# Side-chain replacements in a nanobody against an RNase A-like domain

A tyrosine near the C-terminus marks the site on the target, an RNase A-like domain-containing protein from Enterobacterales. Its ring can both offer a packing surface and form a hydrogen bond, and it lies among strands bordered by loops. All structures and binding outcomes here come from computation, not measurement.

Target sequence: MGQLKLLEHESIAGAKGGGHTIAKHVAKSSEELLERLARSPGLQSASTFTDLRTAEYAISRALRVNHSLIKHWAQQPASANVLELTYQAGKAVGFGYRQGGAIQLTSNSVRVVLLKKIYNGKPYYILTAYPIIR

Starting nanobody: QVQLQESGGGLVQAGGSLRLSCAASGSIESMLLLGWYRQAPGKQRELVAHSFEGAPPDYADSVKGRFTISRDNAKNTVYLQMNSLKPEDTAVYYCNAIRDGGNGKISDYWGQGTQVTVSS

Co-folded model of the target and the binder:
Amino acid sequence: MGQLKLLEHESIAGAKGGGHTIAKHVAKSSEELLERLARSPGLQSASTFTDLRTAEYAISRALRVNHSLIKHWAQQPASANVLELTYQAGKAVGFGYRQGGAIQLTSNSVRVVLLKKIYNGKPYYILTAYPIIR
Amino acid sequence: QVQLQESGGGLVQAGGSLRLSCAASGSIESMLLLGWYRQAPGKQRELVAHSFEGAPPDYADSVKGRFTISRDNAKNTVYLQMNSLKPEDTAVYYCNAIRDGGNGKISDYWGQGTQVTVSS
């Protein structure tokens, strides 16, 4: 799968698709994450990758290690509409907060959610991705 | 747990209109994705429309310009306005919602479906 370009999946300036990884999960400040939690009482956590380079690396690794799973899922017409992937990066990729918490938590792992949809020549679209906060 | 209930299906002549509603038992405002799919007899379920927070809707090519997805967050309801209906639009229409709680599994909710039949 080569190096990921999140801009190809992101909804920017009224662009198509449902991706919001950059807008919600890349290089966000603590204040931005805490504001997001305050606006969204049902959200269990809010997190961010440290920067875009880190996000693209971590997500690309998650996709690469799950390549066979993604291929089979995308080829099956009856398979579920979304595929949830997890990847343990072995190093910090970002940080976040639990709902109601003030303690910054470091994350070494990534969740990627794919939507089964043809997008930019791929049989899937990255709906969201973020560091996991436990 | 969110439950989705579709309504507004029925029999209509070609060229007519229907409005489908999908009432949710919980908030739709924080959903990652809201959508409509359809399945005709003997065919695979196919996308009709997606609604994204903060971005334009996405439509299947076969319905562009004829169908409109919308939402009313206060009523926790998603709509599909279907105009200029064709016999090829005959199918069971399903409402779909996807929620990400941030630290749990992705929740993928489906309604039971509402039949739309377009006579020629």

Numbering is sequential along each chain, with no antibody scheme applied. In the starting complex, binder D100 in CDR3 hydrogen-bonds to that tyrosine, target Y130. Binder L32 and L33 in CDR1 cover target L127 and L115, while D58 in CDR2 forms a salt bridge with target K117. The starting nanobody is the first running best.

## CDR2, CDR3 and the target's strands

After P56R and G102Q, the binder is predicted to bind tighter. Binder P56 only grazes target A15, whereas R56 hydrogen-bonds to the backbone of target G14 and A15. Binder Q102 keeps the glycine's backbone bond to target S45 and adds packing against target S45, A46 and Y130. Either replacement could explain the gain, and both are carried forward.

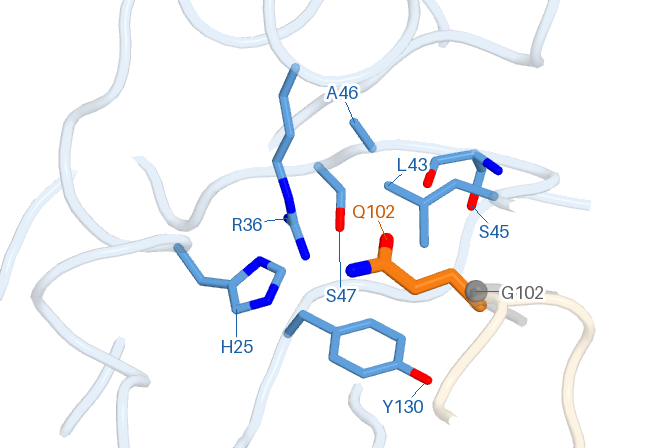
G102Q near target S45, A46 and Y130, with the old side chain gray, the new one orange and target residues blue. Throughout, dashed lines are the polar contacts of just the one model drawn; some don't hold up in repeat predictions, and the text doesn't count them.

The affinity of the P57D and D58L variant is predicted to sink far below the running best. Binder position 57 makes no lasting contact either way. Binder D58 forms salt bridges with target K16 and K117, while L58 merely rests against target G17 and K117. Lost charge pairing is a plausible cause, although removing the proline may also matter.

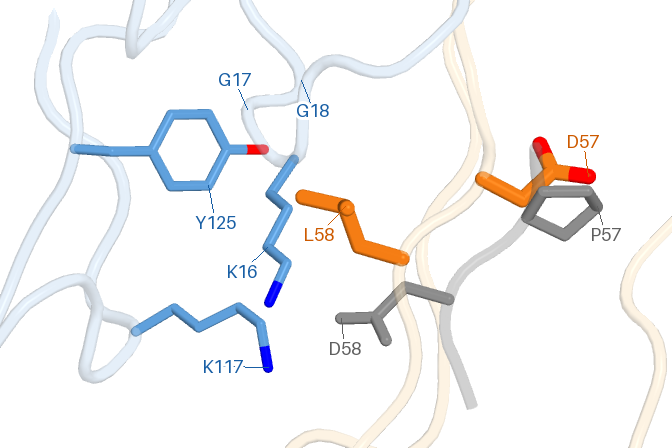
D58L and P57D near target K16, G17 and K117.

By the model's reckoning, the D100W variant is a far weaker binder than the running best. Binder D100 lies against target Y130 and hydrogen-bonds to it, but with tryptophan the complex cannot be placed reliably. This single replacement suggests that the position suits a small polar group better than a bulky ring.

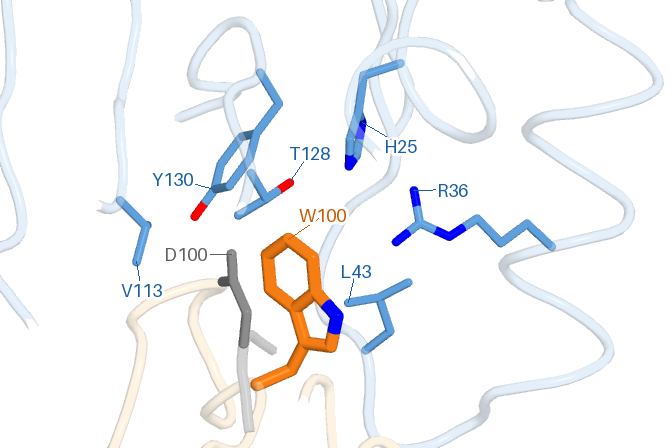
D100W near target H25, T128 and Y130.

Introduced into the running best, L32V and R56G produce a predicted loss in binding. In CDR1, the shorter valine still meets target L127 but no longer reaches target T128. In CDR2, glycine gives up the bonds to target G14 and A15. Both loops lose contact, so neither can be singled out.

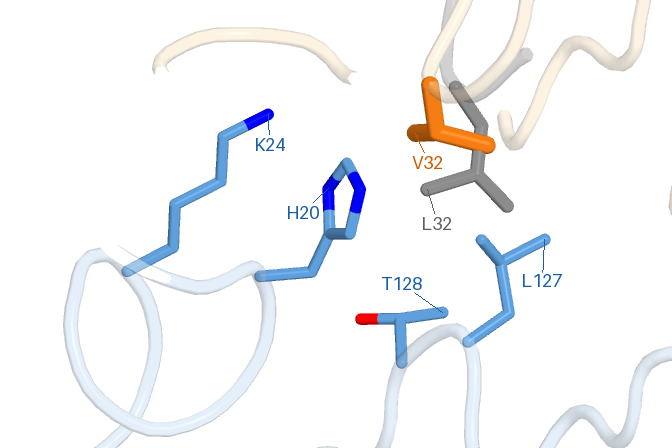
L32V near target H20, L127 and T128.

With K105Q and I106N, predicted binding goes down sharply. Binder K105 only brushes target E84 and R111, whereas I106 forms a backbone hydrogen bond to target E84 and lies against it and target V113. The variant has no dependable pose. Putting an amide against a valine may be the larger cost, but the replacements are not separated.

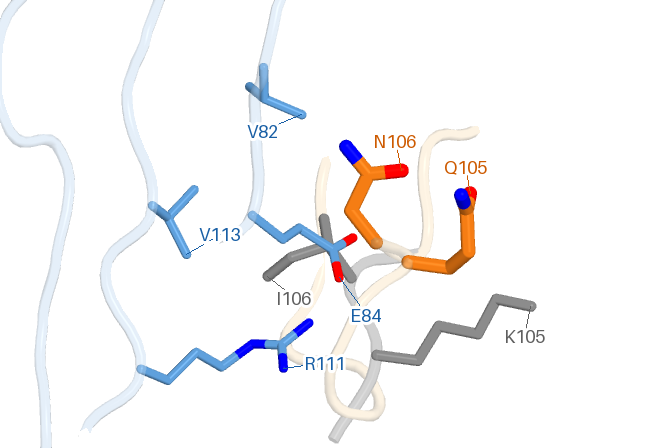
I106N and K105Q, laid onto the earlier design's pose, near target E84, R111 and V113.

## The CDR3 turn and the loop around target Q44

With N103K in place, modelled binding falls. Binder N103 just touches target Q44, and the longer lysine reaches target G42 and L43. New backbone contacts appear elsewhere, but binder D100 loses target Y130 and binder G101 loses its backbone bond to target Q44. The lysine appears to make its contacts at the expense of the loop's existing arrangement.

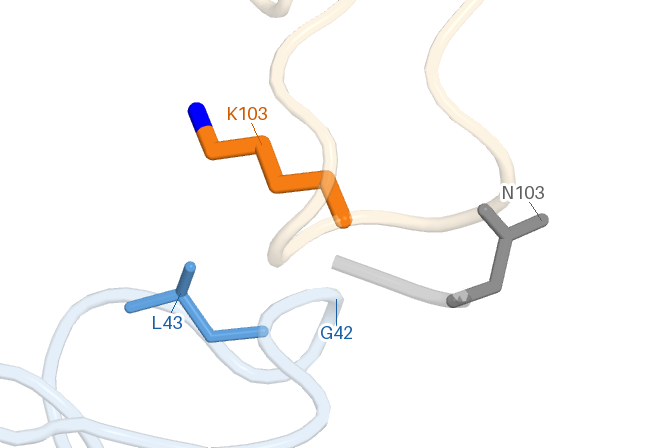
N103K near target G42 and L43, with the old binder laid onto the new pose.

After G101R, the binder is expected to bind tighter. The arginine preserves the backbone bond to target Q44, lies along that residue and hydrogen-bonds to the backbone of target G42. A long hydrogen-bond donor seems well suited to this loop's carbonyl groups. Binder Q102 also gains contact with target L43, and G101R joins the running best.

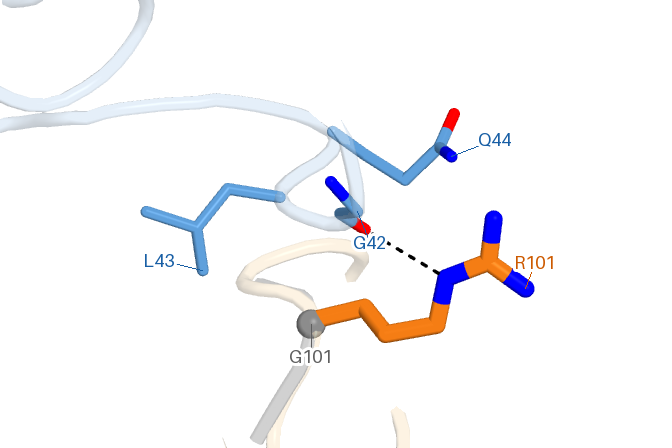
G101R near target G42, L43 and Q44.

The computed affinity of the L33D and R101Y variant drops below the running best. Binder Y101 keeps the backbone bond to target Q44 and touches target G42, but no longer hydrogen-bonds to it. Binder D33 retains little of the leucine's contact with target L115, which binder H50 also loses. A carboxylate is a poor match for that nonpolar surface, though either replacement could contribute.

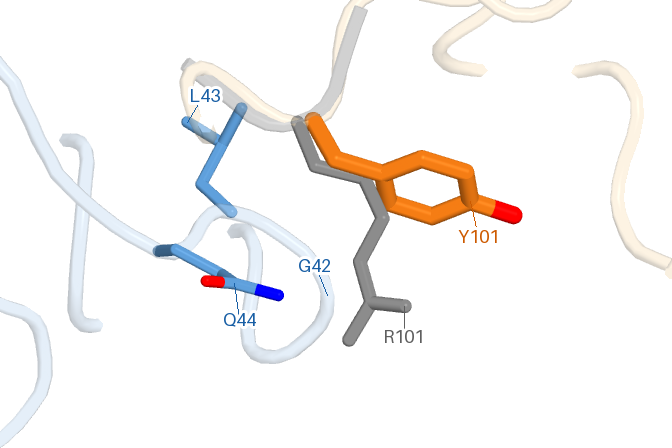
R101Y near target G42, L43 and Q44.

## CDR1, CDR2 and the contact with target R111

By the model's reckoning, the A55Y and G104T variant binds about as well as the running best. Binder Y55 turns the alanine's glancing contacts into packing against target S11, A13 and H20, while binder F52 trades target L115 for H20. Binder T104 keeps the backbone bond to target R111. The added surface brings no net benefit, and neither replacement is kept.

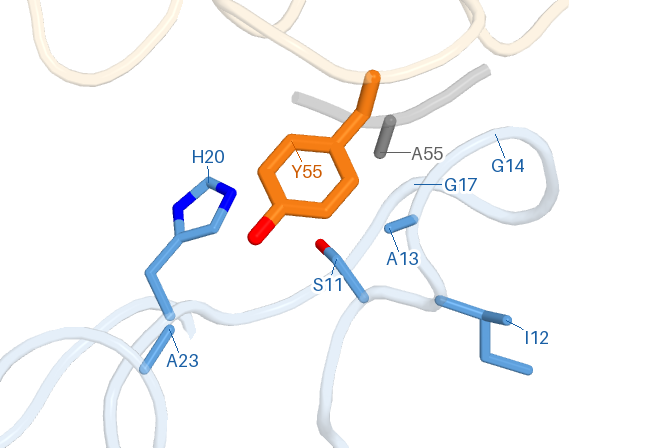
A55Y near target S11, A13 and H20.

Introduced into the running best, L32P and D58Y produce a computed loss in binding. Binder P32 retains target H20 and L127 but loses T128, and binder Y58 replaces the salt bridge to target K117 with a faint contact. The pose shifts, and binder Y37 no longer rests on target N81. The result again fits a role for the charge at position 58, without isolating it.

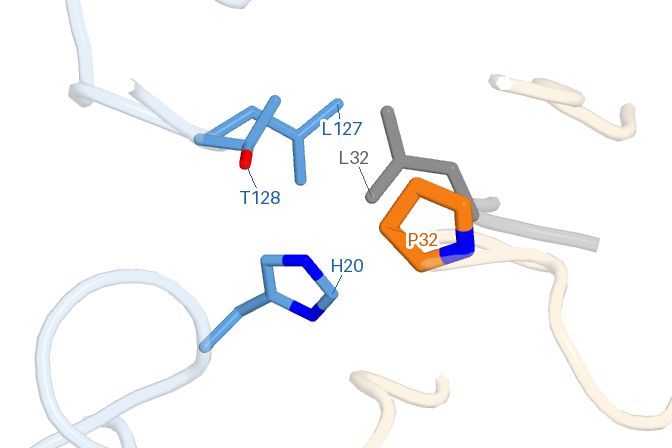
L32P near target H20, L127 and T128.

With G104V, predicted binding stays put. Valine makes the same backbone hydrogen bond to target R111 as glycine, which probably explains why the side chain matters little. The running best keeps its glycine.

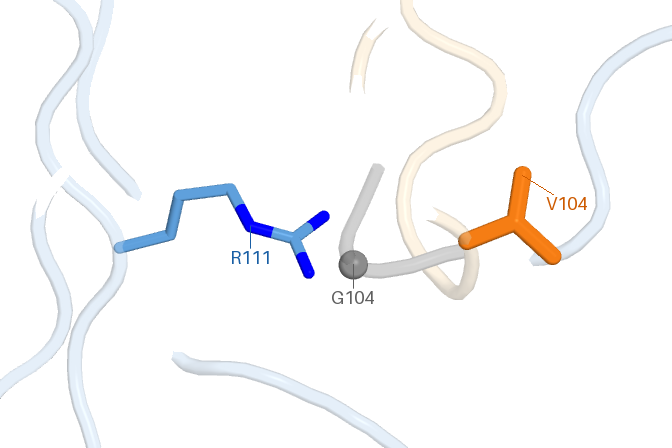
G104V beside target R111.

With L32Y and K105G in place, modelled binding falls. Binder Y32 hydrogen-bonds to the backbone of target L127 but gives up the leucine's contacts with target H20 and T128. Position 105 remains marginal to the interface, yet neighbouring binder G104 loses its bond to target R111. Either the ring's fit in CDR1 or added flexibility in CDR3 could be responsible.

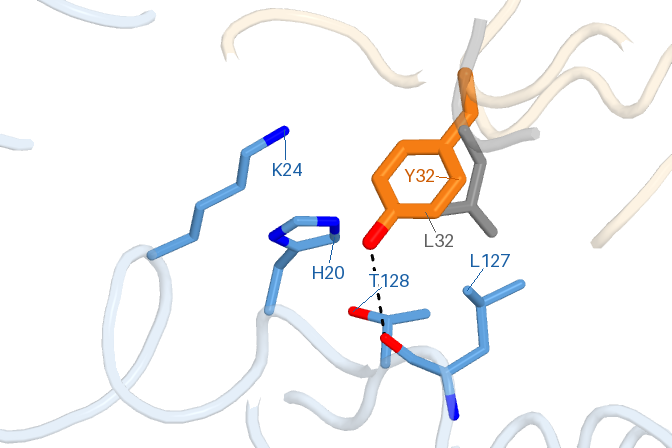
L32Y near target H20, L127 and T128.

After E53R and G104A, the binder is predicted to bind much as before. Despite the charge reversal, binder position 53 only exchanges a light touch on target K24 for one on target H20. Binder A104 holds the backbone bond to target R111, as threonine and valine do. Neither replacement is carried forward.

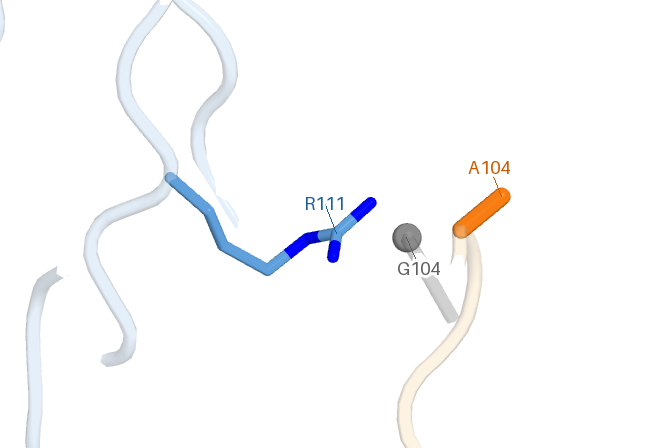
G104A beside target R111.

The affinity of the L32E and F52I variant is expected to stay about level with the running best. Binder E32 loses target H20 but still meets L127 and T128. Binder I52 takes up target H20 in place of the phenylalanine's contacts with target G18, L115 and L127. Reach may therefore matter more than hydrophobicity at position 32, although the replacements could offset each other. The running best is unchanged.

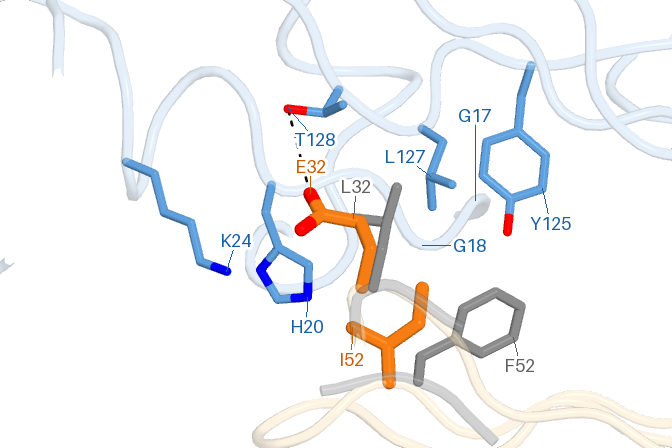
F52I and L32E near target G18, H20, L127 and T128.

## CDR3 and its neighbours

By the model's reckoning, the A55L and R101G variant is a far weaker binder than the running best. Binder L55 settles against target S11 and H20, but G101 has none of the arginine's contacts with target G42 and Q44. Binder Y37 also loses its packing against target N81. The direction agrees with the earlier G101R result, though A55L may add to the loss.

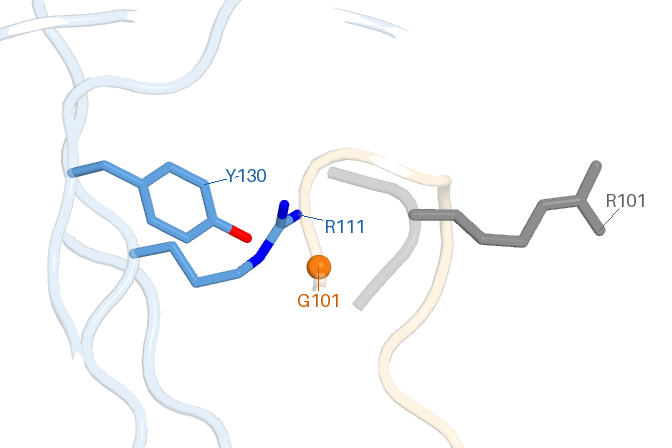
R101G near target R111 and Y130, with the old binder laid onto the new pose.

Introduced into the running best, P57T and N103G produce a predicted gain in binding. Binder position 57 stays clear of the target, and binder G103 has less contact with target Q44 than the asparagine does. The contacts do not explain the gain, though either loop may adopt its bound shape more easily. Both replacements are carried forward.

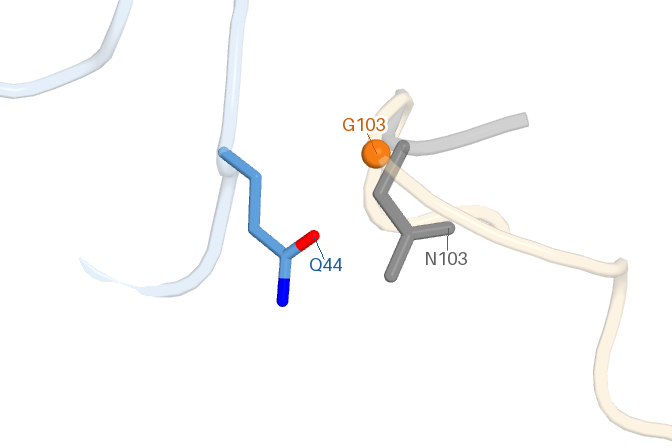
N103G beside target Q44.

With K105P and D108N, predicted binding goes up. Binder D108 has no persistent partner, whereas N108 hydrogen-bonds to target N81, and nearby binder W110 moves from target N81 to S79. Binder P105, like the lysine, only skims target E84 but may stiffen CDR3. The gain belongs to the pair, and both are kept.

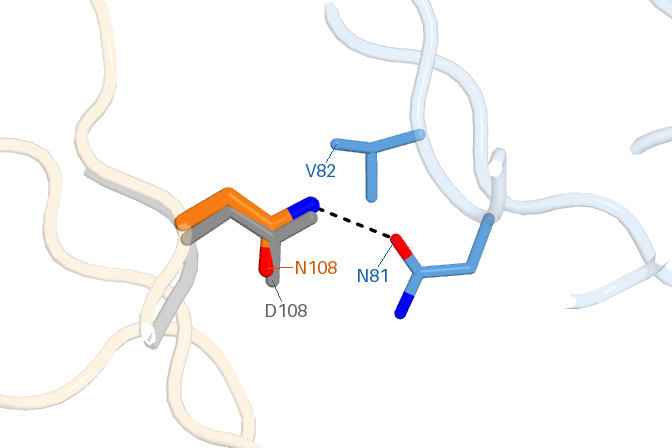
D108N near target N81 and V82.

## The complex and its requirements

The best design overall carries P56R, P57T, G101R, G102Q, N103G, K105P and D108N. It is predicted to bind far more tightly than the starting nanobody, with a confidently modelled interface.

Final nanobody: QVQLQESGGGLVQAGGSLRLSCAASGSIESMLLLGWYRQAPGKQRELVAHSFEGARTDYADSVKGRFTISRDNAKNTVYLQMNSLKPEDTAVYYCNAIRDRQGGPISNYWGQGTQVTVSS

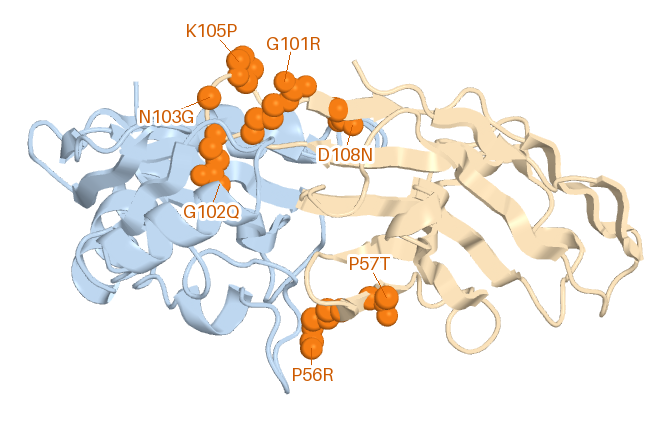
The whole final complex, with the target pale blue, the binder pale orange and side chains that differ from the start as orange spheres.

The predictions favor an interface centred on CDR3, with the clearest evidence for aspartate at binder position 100 against target Y130 and arginine at 101 along target Q44. Binder Q102 adds packing against target L43 and Y130 and a hydrogen bond to target H25. Position 104 contributes through its backbone and tolerates several small side chains.

Support for the other positions comes from paired replacements and modelled contacts. These favor nonpolar side chains at binder positions 33 and 106, facing target L115 and V113, and one at 32 that reaches both target L127 and T128. They also favor an acid at 58 for target K117, arginine at 56, glycine at 103 and an amide at 108, which joins binder Y37 and N96 in hydrogen-bonding to target N81.

The predictions argue against a bulky ring at binder position 100, lysine at 103 and glycine at 101. Less certainly, they discourage removing the charge at 58 or putting polar groups at 33 and 106. Added contact alone, as at position 55, is no assurance of tighter predicted binding.